# Reading a Helical Binding Surface, One Change at a Time

The surface covered here is mostly helical. Aromatic and other nonpolar side chains form greasy patches, charged arginine and glutamate side chains sit among them, and a short polar loop lies at one edge. It belongs to a HEPN AbiU2-like domain-containing protein from Gammaproteobacteria, and the binder is a small protein of three helices.

Every structure and every binding effect described below is computed, not measured. Whether any of these designs really binds is unknown.

Target: MKIEMGTAEDYHHCIAIKHEYFKCRDAFEQFRKSAESLILSGYEKQKSYRAYNSYSYFIHHLYEFLLACHARDYENSNITNKKGPERIEFLDSLITEDTYRVVKARIDRIKQGRAPSHENDISHYEQLLPIPELFALDFRVHRNKLAGHASYERTKNFNLTNFYEKYHFYLYLLYVDVGDSWGRQSTEFPEFEDVTNFMRTMVRK

Starting binder: MTEEEKKEYLKLKTQLIILKTAERIVEEAIEKTEDEEKKEFLEEILEDIESGLDKVREKLFKKFPVLAYLVMSMYLN

The predicted pose of the binder on its target:
Amino acid sequence: MKIEMGTAEDYHHCIAIKHEYFKCRDAFEQFRKSAESLILSGYEKQKSYRAYNSYSYFIHHLYEFLLACHARDYENSNITNKKGPERIEFLDSLITEDTYRVVKARIDRIKQGRAPSHENDISHYEQLLPIPELFALDFRVHRNKLAGHASYERTKNFNLTNFYEKYHFYLYLLYVDVGDSWGRQSTEFPEFEDVTNFMRTMVRK
Amino acid sequence: MTEEEKKEYLKLKTQLIILKTAERIVEEAIEKTEDEEKKEFLEEILEDIESGLDKVREKLFKKFPVLAYLVMSMYLN
């Protein structure tokens, strides 16, 4: 199903997508800067915490960005009218499909001779298939655990290291390839009414 | 990471940033110009910039793949 282009509803979907993507990009850039510094200069506790927290925010906003894209595709801010376990299963299937699509696109452009000269060998992408059955679930669970709820159970069961080792390349491809049209390389920030209103309120008097 | 490797990485990163900046500036100039002769000239310059980008990216992915994937995403696609 395609969202009809140029309607007022489509415009609002595009704003929501841009907003989530720019939050995602900001988180990734903070992660990148901290991680680069750690690689070049060695371990430093404050930068390690910054990289960890920034990556956690990256997971959260990447997931919300992907959901916002689907909300546009289905012309429905909730994406689907399904509820409970059926809703969860449906959303997880959409994430898996997105991930398959970006991996497959990399493979296809190599096979078709359209890949840039610096592209990885095709085996790098072929080994990512099939998409792990638990990927979408783990992605959603890690997004939920970073929503600011503090508890012993959340801390006990959260393992960002294992998540990164298993899934970082999938998140990277989603971030780069799905987000390419949403301003990944832009130096301009989009106009968001909420950001402007917050600034006006914050600086008043 | 050795000091020599760090210097080579930082040199390639700097080259990439400079070339991406030049690419953006030339692309904007192409969009704004109405003179076809000037536009053709700018497009030739853009081709040279893109060739330079390809070479720098290739070296980064071969020599520093972790850093290239981790930190250079906005410059590599």
């Amino acid at each position: 199903m395609k969202i009809e282009m140029g309607t007022a509803e489509d415009y609002h979907h595009c704003i929501a997508i841009k907003h989530e993507y720019f939050k995602c990009r900001d988180a990734f850039e903070q992660f990148r800067k901290s991680a680069e510094s750690l690689i070049l200069s060695g371990y430093e506790k404050q930068k390690s915490y910054r990289a960890y927290n920034s990556y956690s925010y990256f997971i959260h906003h990447l997931y919300e960005f992907l959901l916002a894209c689907h909300a546009r595709d289905y012309e429905n801010s909730n994406i689907t009218n399904k509820k409970g376990p059926e809703r969860i299963e449906f959303l997880d299937s959409l994430i898996t499909e997105d991930t398959y699509r970006v991996v497959k696109a990399r493979i296809d452009r190599i096979k078709q001779g359209r890949a840039p000269s610096h592209e990885n060998d095709i085996s790098h992408y072929e080994q990512l298939l099939p998409i792990p059955e638990l990927f979408a679930l783990d992605f959603r669970v890690h997004r939920n655990k970073l929503a600011g709820h503090a508890s012993y159970e959340r801390t006990k069961n959260f393992n960002l290291t294992n998540f990164y080792e298993k899934y970082h390349f999938y998140l990277y491809l989603l971030y780069v390839d799905v987000g390419d049209s949403w301003g990944r390389q832009s130096t301009e920030f989009p106009e968001f009414e909420d950001v402007t209103n917050f600034m006006r309120t914050m600086v008043r008097k | 990471m050795t000091e020599e490797e760090k210097k080579e990485y930082l040199k390639l990163k700097t080259q990439l940033i400079i070339l991406k900046t030049a690419e953006r500036i030339v692309e904007e100039a192409i969009e704004k110009t109405e003179d076809e002769e000037k536009k053709e000239f700018l497009e030739e310059i853009l081709e040279d910039i893109e060739s330079g980008l390809d070479k720098v990216r290739e070296k980064l992915f071969k020599k520093f793949p972790v850093l290239a994937y981790l930190v250079m995403s906005m410059y590599l696609n």

In the starting model, the binder's helix 1 places Lys6, Tyr9 and Lys13 near the target's Glu36 and Leu40. Helix 2 meets the target's His118 loop, and helix 3 runs along Phe28, Phe31, Ala35 and Tyr172. Each design below changes the parent, the best design so far, and replaces it only if it is predicted to bind better.

## 1. K6A and N77G

Problem: In the parent, Lys6 on helix 1 lies against the target's Leu40 and hydrogen-bonds to its backbone. Asn77, at the binder's end, rests on Val176, and its backbone hydrogen-bonds to Arg184 and Gln185. What do K6A and N77G do to the interaction with the target?

Solution: Nothing notable; the interaction is predicted to hold, and the parent stays. Ala6 only grazes Leu40, and Gly77 only grazes Gln185. Perhaps these contacts at the rim contribute little, though two changes made together could also offset each other.

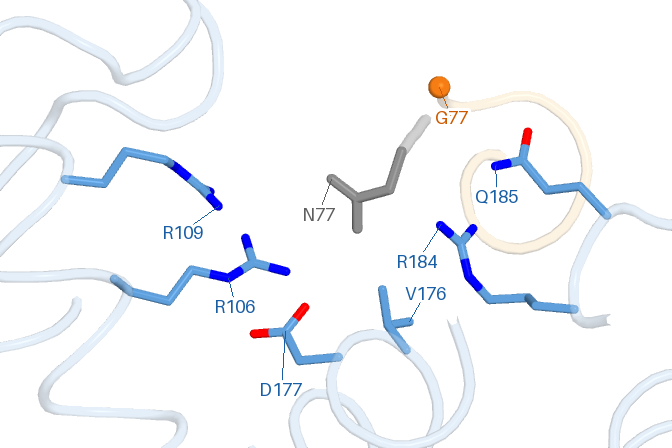
Close-up of N77G near target residues Val176, Arg184 and Gln185, with the old side chain gray, the new one orange and the target blue. Throughout, dashed lines are the polar contacts of just the one model drawn; the text goes by what most predictions agree on, which may be fewer bonds.

## 2. F61H and L70A

Problem: Phe61 on helix 2 packs against the target's His118. Leu70 on helix 3 fills a space beside Phe31 and Ala35. How would you characterise the binding outcome of F61H with L70A?

Solution: Impaired binding, by prediction; the parent stays. The model gives no reliable placement for either new side chain. Both changes shrink a nonpolar side chain, which probably leaves the greasy surface less well covered, but the pair cannot say which loss matters more.

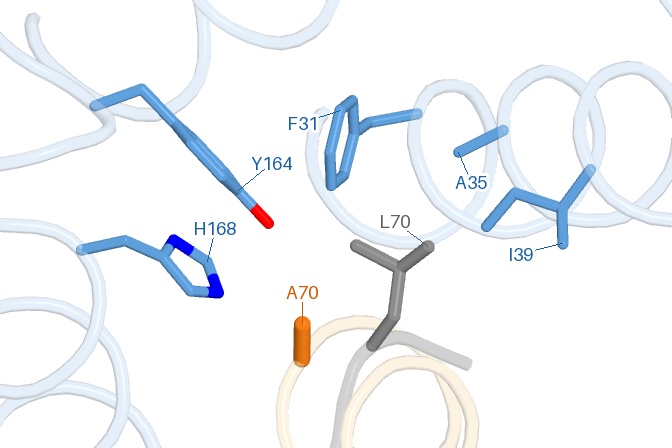
Close-up of L70A beside target residues Phe31, Ala35 and Ile39.

## 3. K6R and R57K

Problem: Lys6 again starts with its contact and hydrogen bond at Leu40, while Arg57 on helix 2 lies over His118. Both changes swap one positive side chain for another. How do the K6R and R57K substitutions alter the interaction between the binder and the target?

Solution: They are predicted to leave it essentially unaltered, and the parent stays. Arg6 keeps the hydrogen bond to Leu40's backbone, and Lys57 still covers His118. Conserved charge is the likely reason.

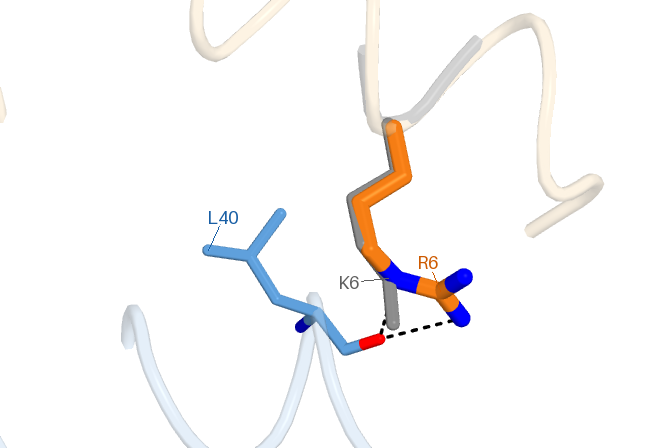
Close-up of K6R at the target's Leu40.

## 4. K13Y and L67G

Problem: Lys13 on helix 1 forms a salt bridge with the target's Glu36, although the like-charged Arg32 is close by. Leu67 on helix 3 packs on Glu36 and Ile39. What do K13Y and L67G do to the interaction with the target?

Solution: They are predicted to loosen it severely, so the parent stays. The modelled complex is too uncertain for new contacts to be read. Tyrosine cannot supply lysine's charge and glycine has no side chain to pack, so either change, or both, may be to blame.

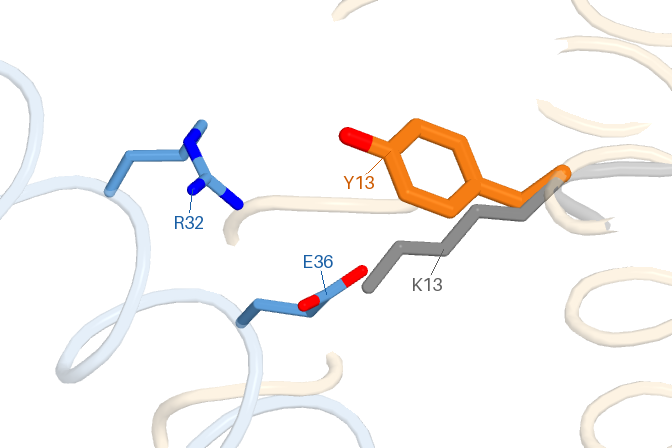
Close-up of K13Y, laid onto the earlier design's pose, with target residues Arg32 and Glu36.

## 5. F61L and L70M

Problem: The same two positions as in the second design now receive other nonpolar side chains. Phe61 starts against His118, and Leu70 against Phe31 and Ala35. How would you characterise the binding outcome of F61L with L70M?

Solution: Impaired binding is predicted, and the parent stays. Yet Leu61 still meets His118, and Met70 keeps its old neighbours while adding Arg32, including a hydrogen bond from its own backbone. The contacts do not explain the decline.

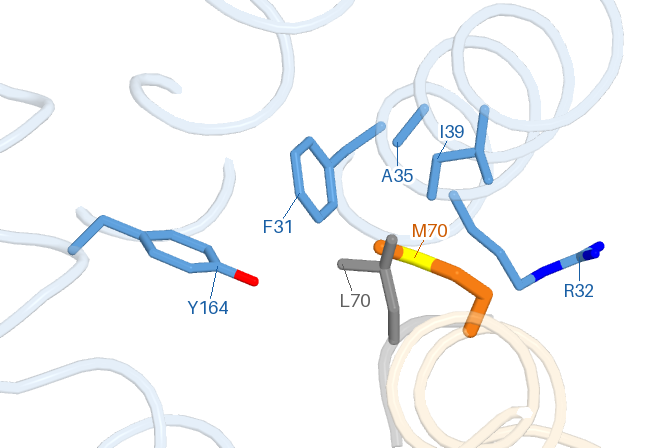
Close-up of L70M among target residues Phe31, Arg32 and Ala35.

## 6. E58D and L67K

Problem: Glu58 on helix 2 just brushes the target's Ser117 and His118. Leu67 packs on Glu36 and Ile39. How do the E58D and L67K substitutions alter the interaction between the binder and the target?

Solution: The interaction is predicted to be greatly diminished; the parent stays. Neither new side chain has a trustworthy position. Lysine might seem a good partner for Glu36, but it also puts a charge where a nonpolar side chain met Ile39, which may be costly. E58D's share remains unknown.

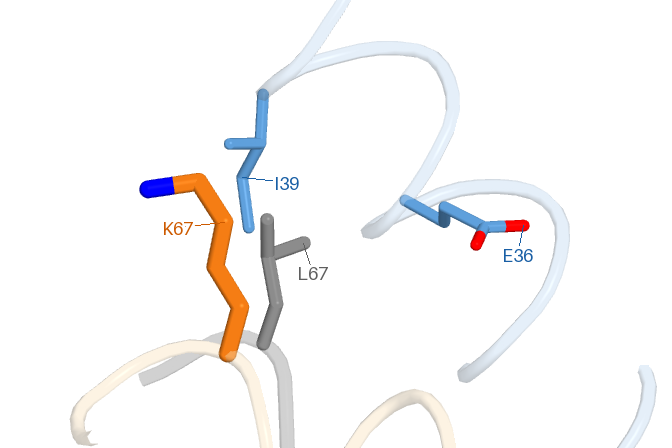
Close-up of L67K, laid onto the earlier design's pose, with target residues Glu36 and Ile39.

## 7. Y9M and E58D

Problem: Tyr9 on helix 1 hydrogen-bonds to the target's Glu36 and packs on both Glu36 and Leu40. Glu58 has only its slight touch on the Ser117 loop. What do Y9M and E58D do to the interaction with the target?

Solution: They loosen it greatly, according to the prediction, and the parent stays. No dependable pose emerges. Methionine is nonpolar but lacks tyrosine's ring and hydroxyl, a plausible cause that this pair cannot isolate.

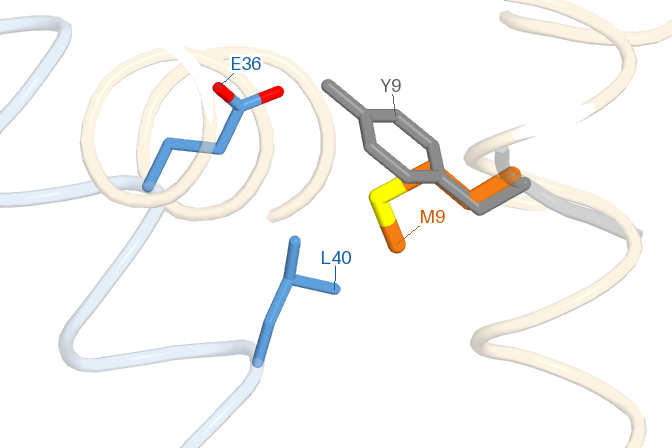
Close-up of Y9M, laid onto the earlier design's pose, with target residues Glu36 and Leu40.

## 8. E58V and S73P

Problem: Glu58 brushes Ser117 and His118. Ser73 on helix 3 sits against the target's Phe28 and Tyr172, and its backbone hydrogen-bonds to Arg184. How would you characterise the binding outcome of E58V with S73P?

Solution: Improved binding, by prediction, so this design becomes the parent. Val58 now packs firmly on Ser117 and His118. Pro73 keeps the earlier contacts and adds Tyr175 and Val176. More nonpolar surface probably suits both places, though the credit is shared.

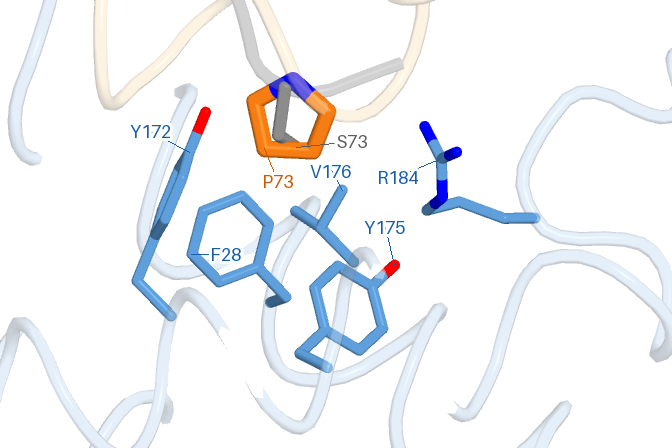
Close-up of S73P with target residues Phe28, Tyr172, Tyr175, Val176 and Arg184.

## 9. Y9L

Problem: The new parent keeps Tyr9, with its hydrogen bond to Glu36 and its packing on Glu36 and Leu40. This time the position changes alone. How does the Y9L substitution alter the interaction between the binder and the target?

Solution: The interaction is predicted to be greatly diminished, and the parent stays. The model finds no secure pose. Since nothing else changes, the effect belongs to this position: leucine is greasy, but it has neither the aromatic ring nor the hydroxyl.

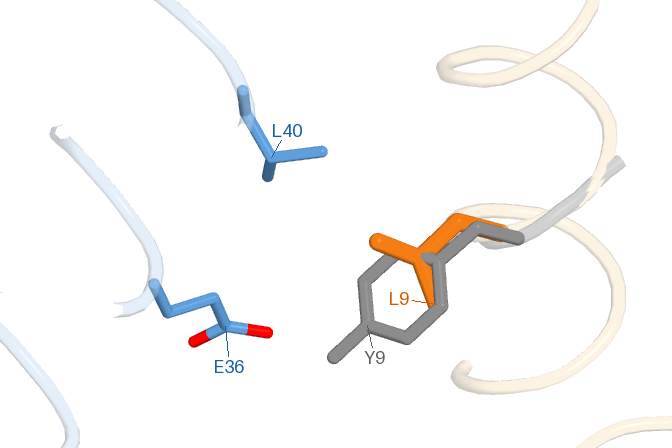
Close-up of Y9L, laid onto the earlier design's pose, with target residues Glu36 and Leu40.

## 10. L67K and L70D

Problem: Leu67 covers Glu36 and Ile39, while Leu70 now touches Phe31, Arg32 and Ala35. Both changes bring charge to helix 3. What do L67K and L70D do to the interaction with the target?

Solution: They are expected to loosen it drastically; the parent stays. The new contacts cannot be read with confidence. Burying charges against nonpolar neighbours is the likely problem, even with Glu36 and Arg32 nearby as possible partners.

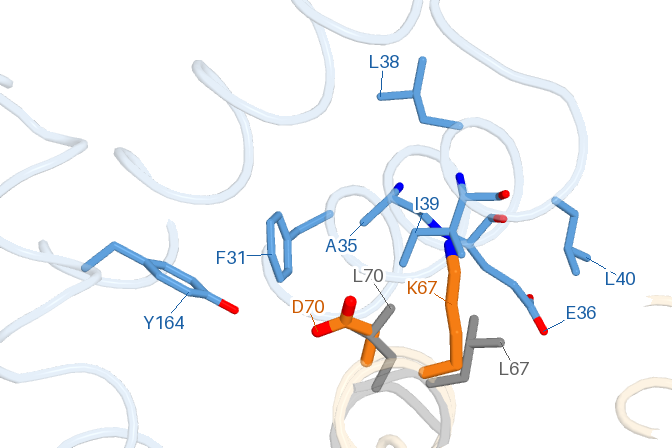
Close-up of L67K and L70D, laid onto the earlier design's pose, with target residues Phe31, Ala35, Glu36 and Ile39.

## 11. R57M and M72F

Problem: Arg57 lies over His118. Met72 on helix 3 only skims Tyr172 and Arg184. How would you characterise the binding outcome of R57M with M72F?

Solution: Improved binding is predicted, and this design becomes the parent. Met57 still covers His118, and Phe72 skims His118 and Tyr172. Elsewhere, Leu70 gains contact with Glu36 and Val71 with Arg32. The added nonpolar character may help, but the two changes cannot be separated.

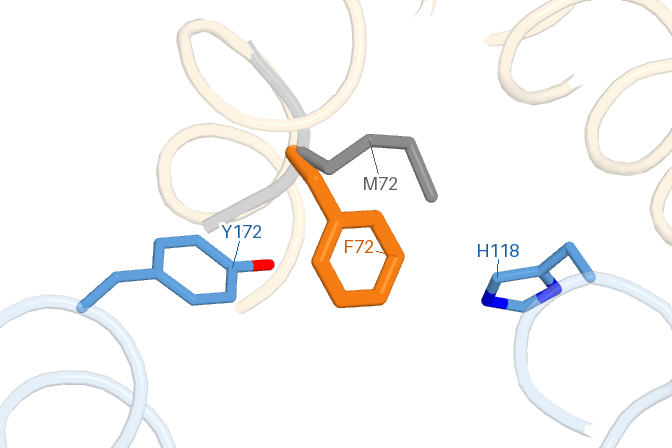
Close-up of M72F with target residues His118 and Tyr172.

## 12. Y9N and L76E

Problem: Tyr9 still holds Glu36 and Leu40. Leu76, near the end of helix 3, packs on Val176 and Arg184. How do the Y9N and L76E substitutions alter the interaction between the binder and the target?

Solution: They are predicted to diminish it greatly, and the parent stays. No reliable pose remains. Asparagine is polar but small and without a ring, so losing Tyr9 is a likely contributor, given Y9L alone. What L76E adds is unclear.

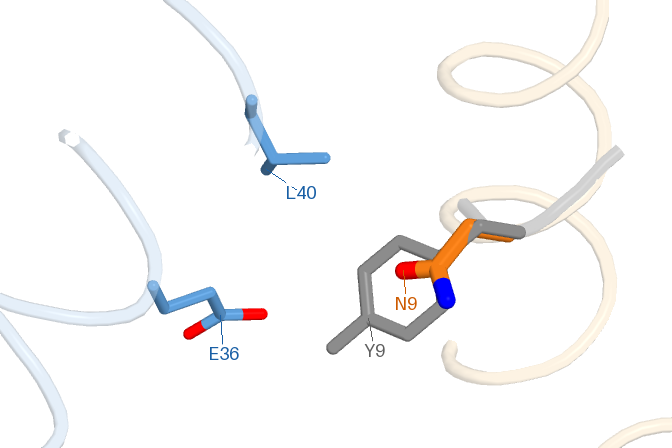
Close-up of Y9N, laid onto the earlier design's pose, with target residues Glu36 and Leu40.

## 13. V66E and Y69K

Problem: Val66 on helix 3 lightly touches the target's Ile39. Tyr69, on the same helix, packs against Phe169 and Tyr172. What do V66E and Y69K do to the interaction with the target?

Solution: They loosen it severely in the prediction; the parent stays. The binder shifts, Glu66 has no lasting contact, and Lys69 just reaches Tyr172. Lysine has no aromatic ring to offer the two target aromatics, which may explain part of the loss.

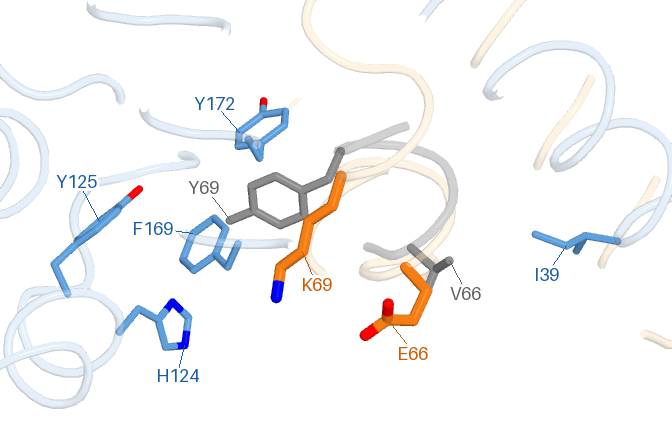
Close-up of V66E and Y69K with target residues Ile39, Phe169 and Tyr172.

## 14. K13Q and F61Y

Problem: Lys13 has its salt bridge to Glu36, with Arg32 nearby, and Phe61 packs on His118. Both replacements are fairly close in size to the originals. How would you characterise the binding outcome of K13Q with F61Y?

Solution: Severely impaired binding, by prediction, so the parent stays. Neither new side chain is placed with confidence. Glutamine is polar but uncharged, so the lost salt bridge is one likely cause; the added hydroxyl at position 61 may be another.

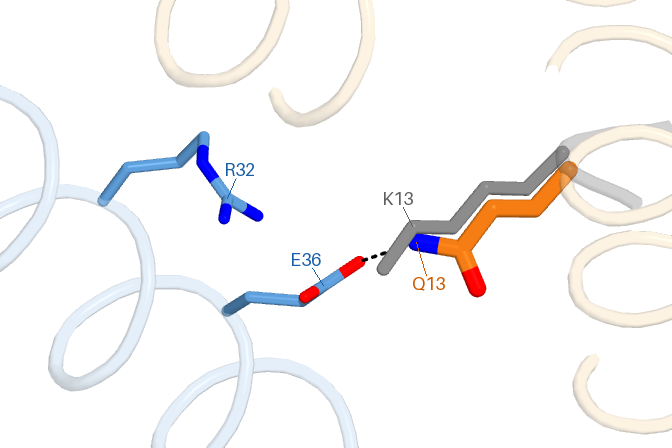
Close-up of K13Q with target residues Arg32 and Glu36.

## 15. V58A and L70Y

Problem: Val58 now rests on Ser117, and Leu70 touches Phe31, Arg32, Ala35 and Glu36. How do the V58A and L70Y substitutions alter the interaction between the binder and the target?

Solution: The interaction is predicted to be greatly diminished, and the parent stays. Ala58 scarcely reaches Ser117. Tyr70 keeps most of its neighbours, adds Ile39 and hydrogen-bonds to Tyr164, but Val71 loses Arg32. Tyrosine's bulk may disturb the fit, though the pair leaves this open.

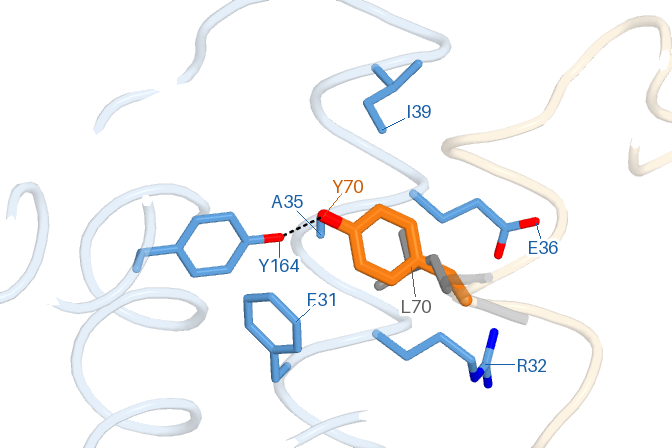
Close-up of L70Y with target residues Phe31, Arg32, Ala35, Glu36, Ile39 and Tyr164.

## 16. Y75F

Problem: Tyr75 on helix 3 has no lasting contact with the target. The change removes only its hydroxyl. What does Y75F do to the interaction with the target?

Solution: It tightens the interaction, by prediction, and this design becomes the parent. Phe75 makes no lasting target contact either, and Pro73 even loses Val176. The contacts do not explain the gain; an effect within the binder itself is possible.

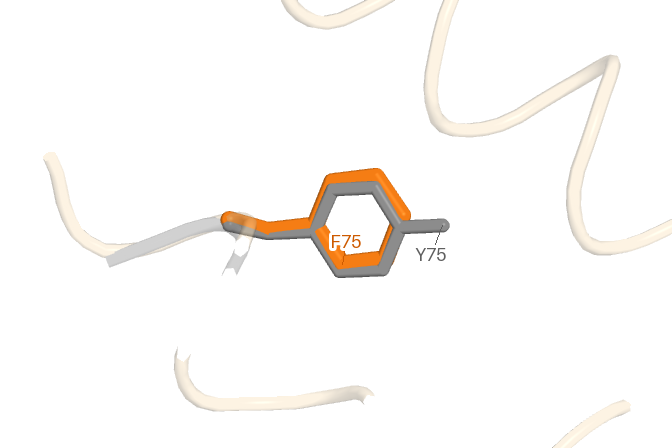
Close-up of Y75F, where no target residue is close enough to be drawn.

## The final design

The last parent is the best design overall. It carries R57M, E58V, M72F, S73P and Y75F, and is predicted to bind far better than the start.

Final binder: MTEEEKKEYLKLKTQLIILKTAERIVEEAIEKTEDEEKKEFLEEILEDIESGLDKVMVKLFKKFPVLAYLVFPMFLN

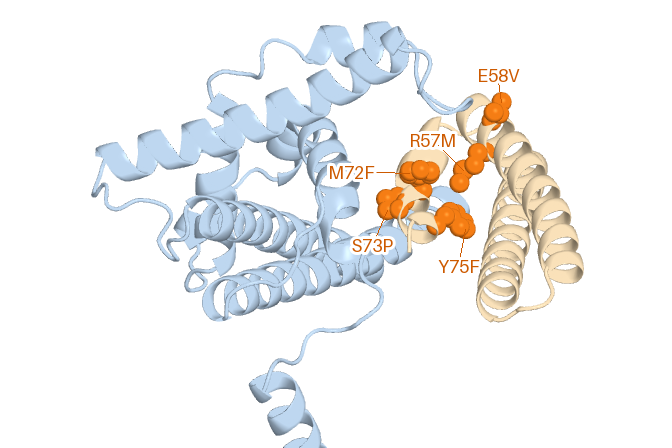
The whole final complex, with the target pale blue, the binder pale orange and the side chains that differ from the start as orange spheres.

## What this target wants from a binder

The predictions favor keeping Tyr9 above all. Leucine alone there is computed to be very damaging, and methionine and asparagine do no better in pairs. The position seems to need an aromatic ring and a hydroxyl together, facing the target's Glu36 and Leu40. Nearby, Lys13 appears to matter for its positive charge beside Glu36, though both of its replacements arrive with a second change.

Along helix 3, the predictions favor leucine at positions 67 and 70, against the target's Ile39, Phe31 and Ala35. Glycine or lysine at 67, and alanine, methionine, aspartate or tyrosine at 70, all appear in weaker designs, but always in pairs. Tyr69 likewise looks suited to Phe169 and Tyr172, and proline at 73 to Phe28 and Tyr172.

Around the His118 loop, the favored set is methionine at 57, valine at 58 and phenylalanine at 61, again with shared credit. Position 6 looks tolerant, since alanine and arginine both leave the prediction level. The main thing to avoid is placing charge in the nonpolar patches, even when an opposite charge on the target seems within reach.